The target is a Mg chelatase-related protein C-terminal domain-containing protein from an unclassified cyanobacterium, and the sequence used may be just one domain of it.

Target sequence: MIEFPLPTAAARQTLWQQAIPADLNLDRQVRWARLAKLPLSGGEIMALAQTAIALAQQSDPPLLTLAHLKQSLALHQPGLAWPSQRKPPPHP

The binder is a nanobody, numbered sequentially along its chain rather than by an antibody scheme.

Starting design: QVQLQESGGGLVQAGDSLRLSCTTSGSISRFKVMGWFRQAPGEEREFGASINSNGRTNYADSVKGRFTISRDNAKNTVYLQMNSLKAEDTAVYYCAASLYYGSYWAEDFPYWGQGTQVTVSS

A model of the two together, with the target as the first chain:
């Protein structure tokens, strides 16, 4: 058996961005570069993303929030702390 | 090798209009999102506007209603039409692009132009 090493932070960022549907609205607090700091395999990222998307789709209209991502992390990887986040950019 | 080239910056008076252009060296269709960030002296780069490959646009509150982002795939160019300019719009304006869905954060964009100065005097 050969275990694959964890993706690099750059590769993880790409996996996060690829996992999210292009037409799903994002809250301004979502930063892909911050999610990439979580030391996750590609499979773990995809599983986390799927749960977060499902949570976002319960909203009307659908909106992916930081809270959804935190909830998904807590369900899938309860031992990992959420990375610190800088103030979001201005919004409407 | 992808290059983004801004043009159209300059010195204008408050209330004036200015149009920025950003031309890619390769096909613009490879980018899922392109946009404009700006940086005032002593500040971090902040989001201004973006346009996705499906045509969806996003704007910062401070520019919504005054700025319009558009793109011309045949010319490999993204435009930022800036109307009703204010002194607070003075900044270096950077074109940015990503092969994947971006966000409102500069750190989520891997491709950048060199910037073009926009100065709005009162």
């Amino acid at each position: 058996m050969i275990e694959f090493p964890l993706p690099t932070a750059a590769a993880r960022q790409t996996l996060w961005q690829q996992a999210i549907p292009a037409d799903l609205n994002l809250d301004r607090q979502v930063r892909w570069a911050r999610l990439a700091k979580l030391p996750l395999s590609g499979g773990e990222i995809m599983a986390l993303a799927q749960t977060a998307i499902a949570l976002a789709q319960q909203s009307d209209p659908p909106l992916l929030t930081l809270a959804h991502l935190k909830q998904s992390l807590a369900l899938h990887q309860p031992g990992l702390a959420w990375p610190s986040q800088r103030k979001p950019p201005p919004h409407p | 090798q992808v290059q983004l080239q801004e043009s159209g910056g300059g010195l204008v008076q408050a209330g004036d209009s200015l149009r920025l252009s950003c031309t890619t060296s390769g096909s613009i269709s490879r980018f899922k999102v392109m946009g404009w960030f700006r940086q005032a002296p002593g500040e971090e780069r902040e989001f201004g506007a973006s346009i996705n490959s499906n045509g969806r646009t996003n704007y910062a509150d401070s520019v919504k209603g005054r700025f319009t982002i558009s793109r011309d795939n045949a010319k490999n160019t993204v435009y930022l039409q800036m109307n009703s300019l204010k002194a607070e719009d003075t900044a270096v304006y950077y074109c940015a692009a990503s092969l994947y869905y971006g966000s409102y954060w500069a750190e989520d964009f891997p491709y950048w132009g060199q910037g073009t100065q926009v100065t709005v005097s009162s």

The site on the target runs from a helix carrying Q13, T14, Q17 and Q18, through a loop spanning I20 to R31, to helical W32 and A33. The nanobody meets it mainly with CDR3, while CDR2 touches the loop. All structures and outcomes here come from modelling, and none has been checked by experiment.

Each candidate makes one or two swaps in the parent, the best design so far, and is compared with it.

## Candidate 1

How does the starting design respond to Y101L+D108N, both in CDR3?

Prediction: The candidate ranks lower, and the model cannot place it reliably on the target. In the parent, Y101 rests against target A22 and forms a backbone hydrogen bond with Q17, while D108 hydrogen-bonds to target Q13 and the backbone of W32 and A33. An aromatic ring and a charge disappear together, so their effects cannot be separated.

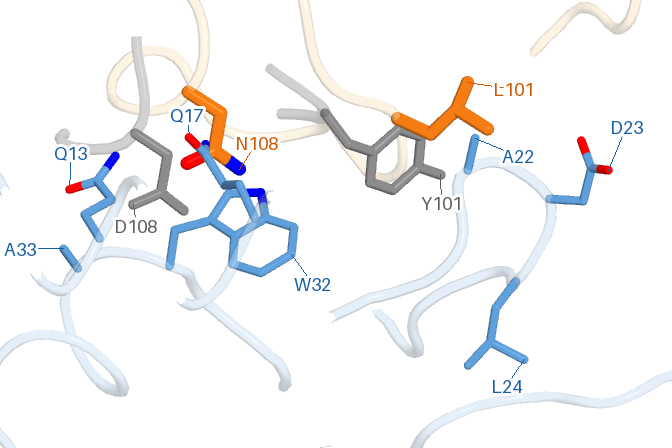
Y101L+D108N near target Q17, A22 and W32, with old side chains in gray, new ones in orange and target residues in blue. These views use one predicted model apiece and draw its polar contacts as dashes; only those that persist from model to model count as bonds in the text.

## Candidate 2

What does D108N do by itself?

Prediction: This swap is expected to hurt, and the binding position is uncertain. Asparagine keeps the size of aspartate but loses its charge. Backbone NH groups at the start of a helix often welcome a carboxylate, which may be why an amide serves less well beside target W32 and A33.

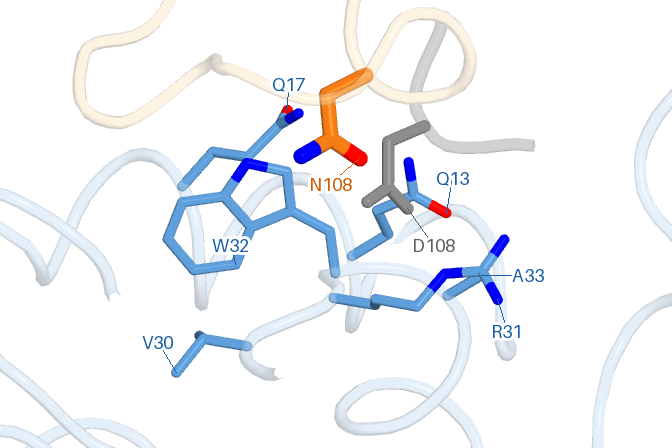
D108N beside target Q13, R31, W32 and A33.

## Candidate 3

What happens when neighboring CDR3 positions take opposite charges in Y101R+G102E?

Prediction: The pair ranks lower, with no dependable placement. The parent's G102 only grazes target Q17, L26 and W32. Glutamate would bring bulk and charge to this partly nonpolar patch, while arginine replaces the ring lying on target A22. Either could be responsible.

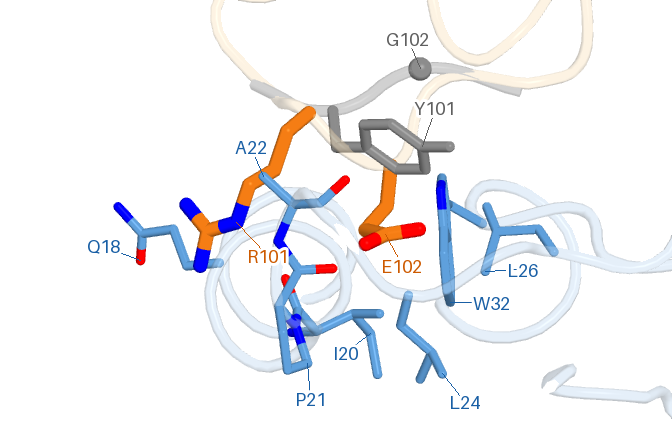
Y101R+G102E overlaid on the parent's pose, near target A22, L26 and W32.

## Candidate 4

How does W105F, an exchange of aromatic residues in CDR3, fare?

Prediction: It is computed to be unfavorable, and the model settles on no clear arrangement. W105 hydrogen-bonds to the backbone of target R28 and lies against R31, K87, P88 and P89. Phenylalanine has a smaller ring and no NH donor, so it probably cannot do both jobs.

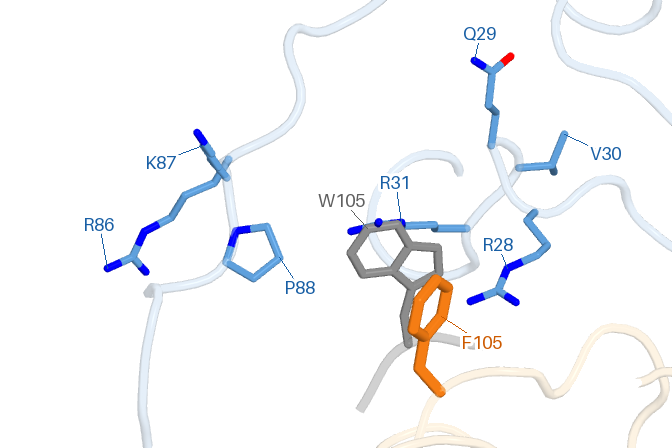
W105F near target R28, R31, K87 and P88.

## Candidate 5

What follows from S103V+D108W in CDR3?

Prediction: The design ranks lower and cannot be positioned with confidence. S103 only brushes target V30 and W32, whereas D108 is well connected. Replacing its carboxylate with a bulky ring is a plausible cause, though valine may contribute.

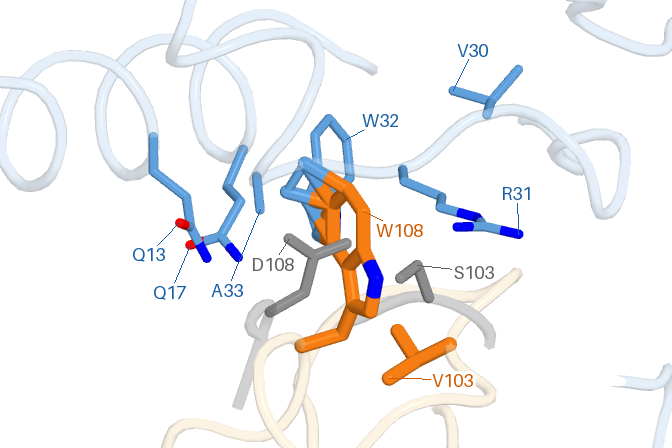
S103V+D108W near target Q13, V30, W32 and A33.

## Candidate 6

What is the effect of replacing two CDR3 tyrosines through Y100E+Y104H?

Prediction: Together the swaps are expected to hurt, leaving the docking in doubt. Y100 covers target T14, Q17 and Q18 on the helix, and Y104 leans on target R28. Both replacements are smaller and may offer too little packing surface.

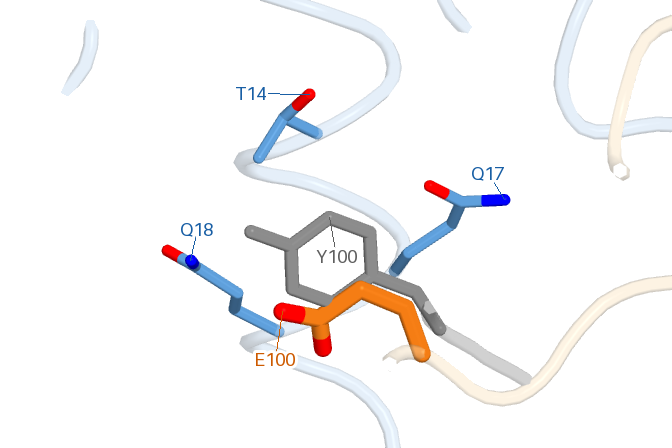
Y100E beside target T14, Q17 and Q18.

## Candidate 7

Where does Y101H+E107K, again in CDR3, rank?

Prediction: It ranks lower, without a trustworthy binding position. E107 forms salt bridges with target R31 and R86, which lysine would be expected to repel. Histidine also shrinks the ring beside target A22, so the charge reversal may not be the whole explanation.

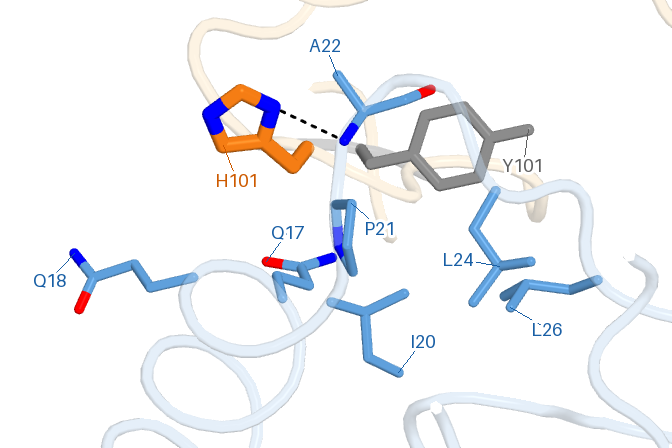
Y101H near target Q17, I20, P21 and A22.

## Candidate 8

What does lengthening a CDR3 acid with D108E do?

Prediction: The modelled interaction gets much stronger, and this candidate becomes the parent. E108 keeps the hydrogen bond to the backbone of target W32. It gives up D108's contacts with Q13, R31 and A33, but now packs against Q17 and makes a backbone hydrogen bond with it.

Nearby, binder G102 gains a backbone hydrogen bond to target W32 and S103 bonds to Q17, while Y101 loses its own bond to Q17. The extra methylene seems to let CDR3 settle differently while retaining the charge.

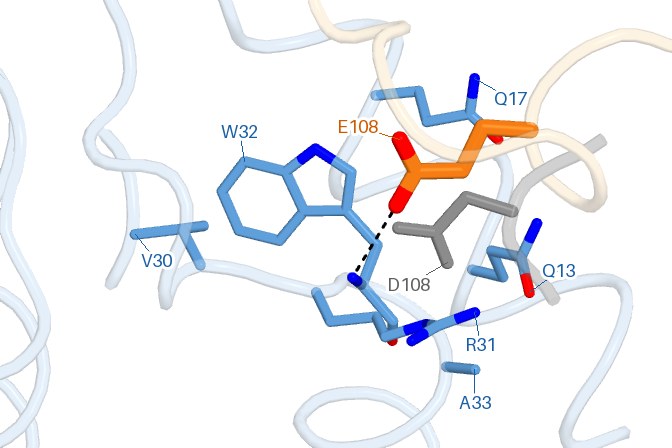
D108E among target Q13, Q17, R31 and W32.

## Candidate 9

With E108 in place, how does G102Q in CDR3 compare?

Prediction: It ranks lower. Q102 keeps glycine's backbone hydrogen bonds to target Q17 and W32, packs against Q17, I20 and W32, and bonds to the backbone of P21 and L24. However, binder E108 loses its hold on Q17, and Y101 leaves target P21. The new contacts apparently cost more at neighboring positions than they bring.

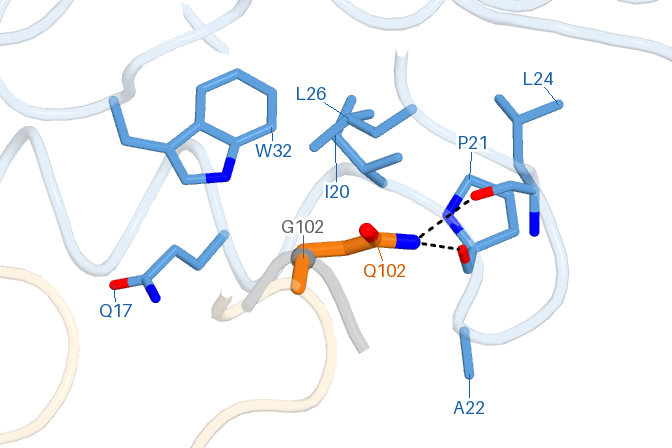
G102Q near target Q17, I20, P21, L24 and W32.

## Candidate 10

What changes with E108M in CDR3?

Prediction: The swap is computed to be strongly unfavorable, with no reliable placement. Methionine has similar reach but lacks the carboxylate that accepts a hydrogen bond from the backbone of target W32. Length alone does not appear to be enough.

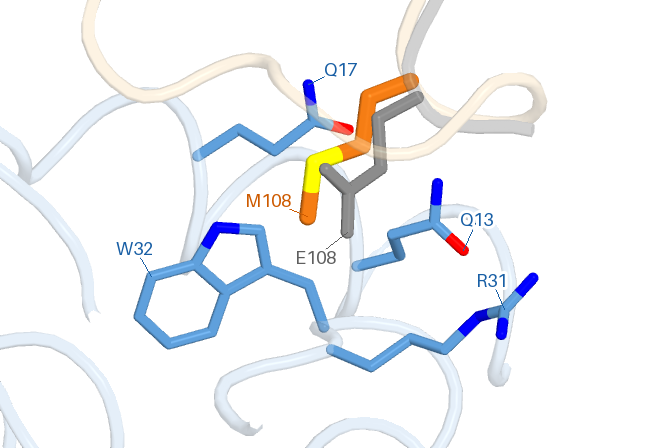
E108M overlaid on the parent's pose, near target Q17, R31 and W32.

## Candidate 11

How does the parent take Y101T in CDR3?

Prediction: The candidate ranks far lower, and its position on the target is unresolved. In this parent, Y101 lies across target I20, P21 and A22. Short, branched threonine probably cannot cover that stretch or reach other partners in compensation.

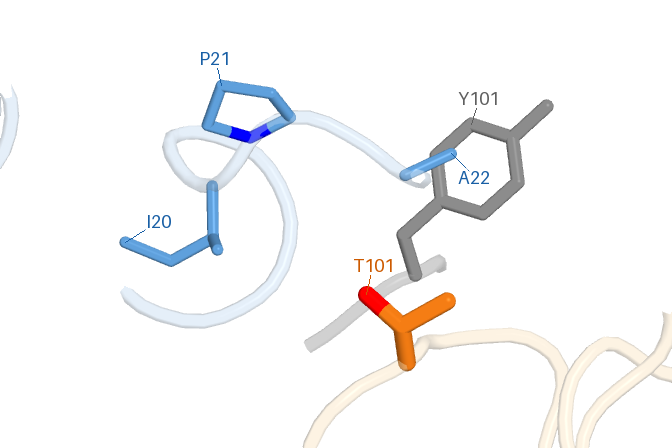
Y101T beside target I20, P21 and A22.

## Candidate 12

What comes of N52T+Y101Q, with one swap in CDR2 and one in CDR3?

Prediction: The modelled interaction gets stronger, and both swaps are carried forward. N52 only skimmed target A22, whereas T52 packs against A22 and D23 and hydrogen-bonds to D23. Q101 goes beyond tyrosine's packing, contacting target Q17, I20, A22, L26 and W32. Its backbone bonds to Q17, and its side chain to the backbone of P21, A22 and L24, a role that suits a long, flexible amide.

Binder N54 and Y100 gain hydrogen bonds to target D23 and Q18 respectively, while S103, W105 and E107 lose bonds. Neither swap can take sole credit.

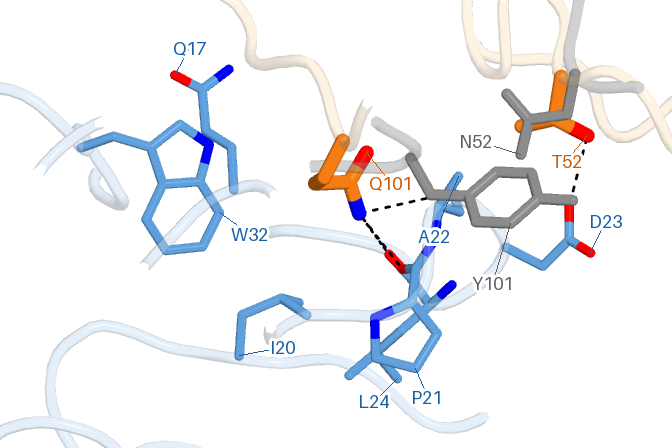
N52T+Y101Q near target Q17, A22, D23, L24 and W32.

## Candidate 13

What does removing a methyl group through T52S in CDR2 do?

Prediction: It is expected to hurt. Serine retains a hydroxyl, yet makes only glancing contact with target A22 and D23 and loses the hydrogen bond to D23. Binder Q101 also loses its bond to the A22 backbone. Threonine's methyl likely provides packing and helps orient the hydroxyl.

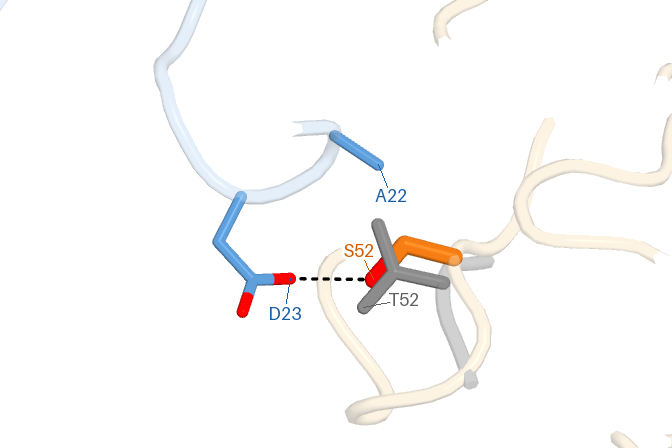
T52S beside target A22 and D23.

## Candidate 14

How does Q101P+E108D in CDR3 compare with the parent?

Prediction: The modelled interaction gets much weaker. Proline keeps a backbone hydrogen bond to target Q17 and contact with A22, but has no amide side chain to engage the loop backbone. D108 still bonds to the backbone of target W32 and A33 but loses Q17, consistent with the earlier preference for glutamate. Binder T52 also loses its packing. New links to target R28 from Y59 and D61 do not make up the difference.

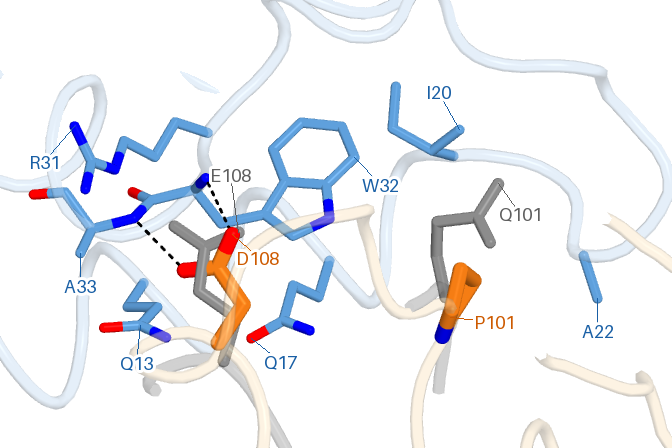
Q101P+E108D near target Q17, A22, W32 and A33.

## Candidate 15

What results from Y100L+Y104K in CDR3?

Prediction: This pair ranks far lower and yields no convincing arrangement. Leucine cannot reproduce Y100's hydrogen bond to target Q18 or its flat surface against the helix. Lysine replaces a ring lying on target D27 and R28, putting a positive charge near the arginine. The two tyrosines again change together, so their separate importance is unknown.

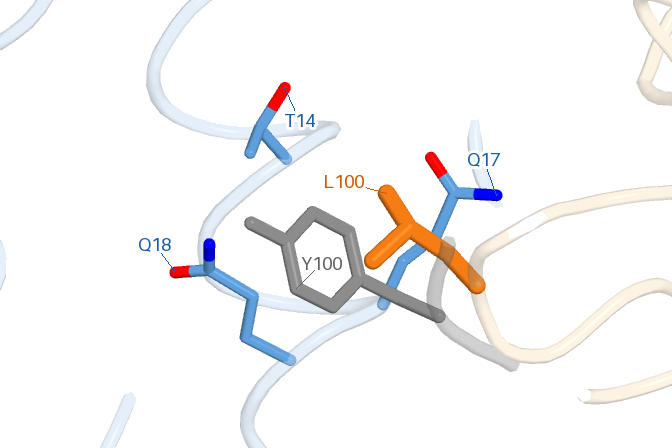
Y100L beside target T14, Q17 and Q18.

## Candidate 16

What is the effect of N54T+G102A, in CDR2 and CDR3 respectively?

Prediction: The pair is computed to be favorable and becomes the parent. Like asparagine, T54 packs against target D23 and hydrogen-bonds to it. A102 loses glycine's backbone bond to target W32 and only grazes Q17, so the local contacts do not explain the gain.

Elsewhere, binder Y59 gains a backbone hydrogen bond and framework D61 a salt bridge, both to target R28, and Y104 bonds to the backbone of L26. In exchange, Q101 loses its bond to target A22, Y104 leaves D27 and E108 leaves R31. A small repositioning may be at work, driven by either swap or both.

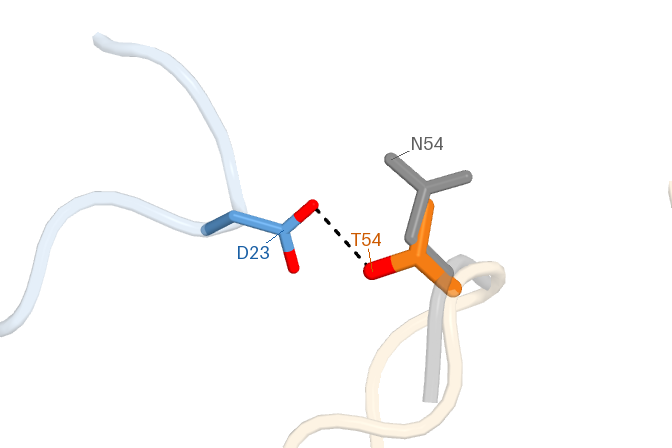
N54T beside target D23.

## Candidate 17

How does A102T in CDR3 fare?

Prediction: The modelled interaction gets much weaker. Threonine adds only faint contact with target L26 and W32. Meanwhile binder Q101 loses its backbone-to-backbone bond with target Q17, E108 stops packing on Q17, and E107 loses its backbone bond to Q13. As with glutamine here, a larger side chain seems to unsettle its neighbors.

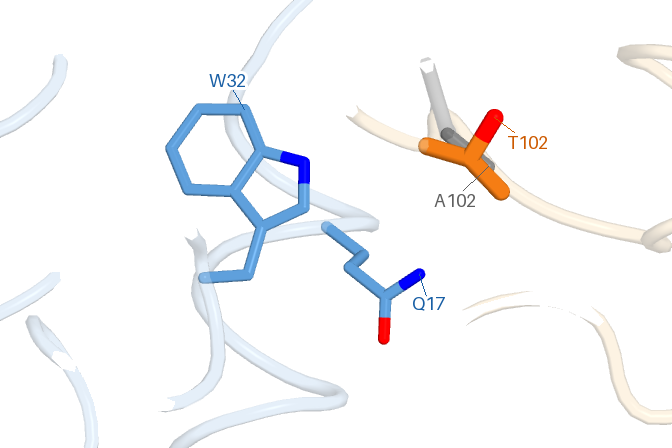
A102T near target Q17 and W32.

## Candidate 18

What happens with R56K+P110D, in CDR2 and CDR3 respectively?

Prediction: The candidate ranks lower. K56 preserves arginine's packing against target D23 and adds a hydrogen bond to N25, while position 110 has no lasting target contact before or after. Binder T54 loses packing on D23, and E108 on Q17. Removing proline may loosen CDR3, but the cause is not isolated.

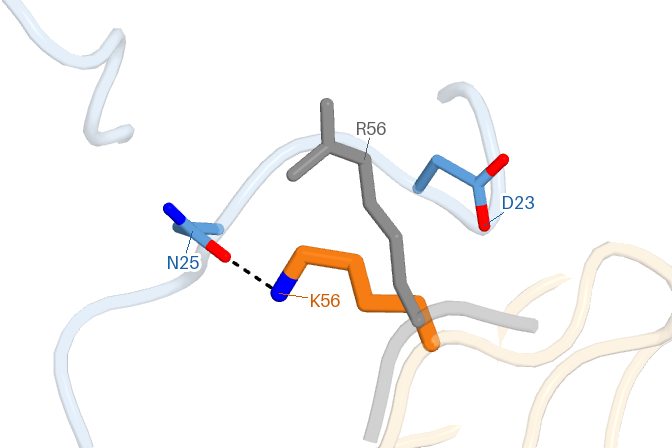
R56K beside target D23 and N25.

## What the target wants

The best design is candidate 16, which carries N52T+N54T+Y101Q+G102A+D108E. It ranks far higher than the start, and its interface is modelled with confidence.

Final design: QVQLQESGGGLVQAGDSLRLSCTTSGSISRFKVMGWFRQAPGEEREFGASITSTGRTNYADSVKGRFTISRDNAKNTVYLQMNSLKAEDTAVYYCAASLYQASYWAEEFPYWGQGTQVTVSS

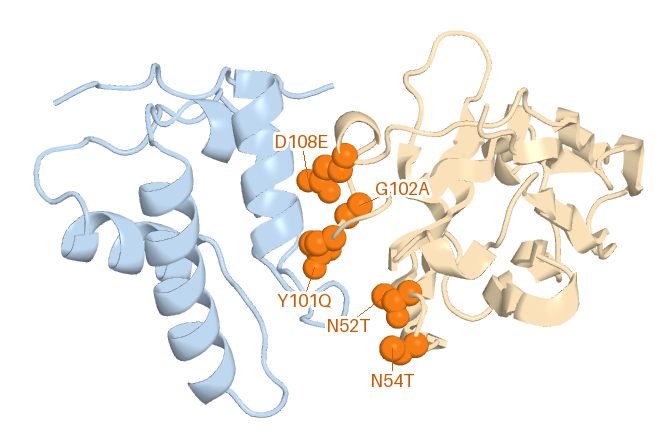
The whole final complex, with the target in pale blue, the binder in pale orange and side chains that differ from the start as orange spheres.

The predictions favor a CDR3 anchored around target Q17 and W32. The clearest preference is glutamate at binder 108, combining charge with reach. Glutamine at 101 can bond to the target's loop backbone, and 102 does best kept small, as alanine or glycine. Tryptophan at 105 and an acid at 107 engage target R31. Tyrosines at 100 and 104 cover the helix and R28, though these two and E107 were changed only in paired swaps.

In CDR2, the favored design surrounds target D23 with threonines at 52 and 54 and arginine at 56, with threonine preferred over serine at 52. Binder Y59 and D61 hold target R28, and K32 in CDR1 rests on target A22.

The predictions argue against an uncharged residue at 108, anything larger than alanine at 102, threonine at 101 and phenylalanine at 105. Positive charges facing the target's arginines also look risky, on less direct evidence. Added contacts are not expected to help when they displace the neighbors holding target Q17.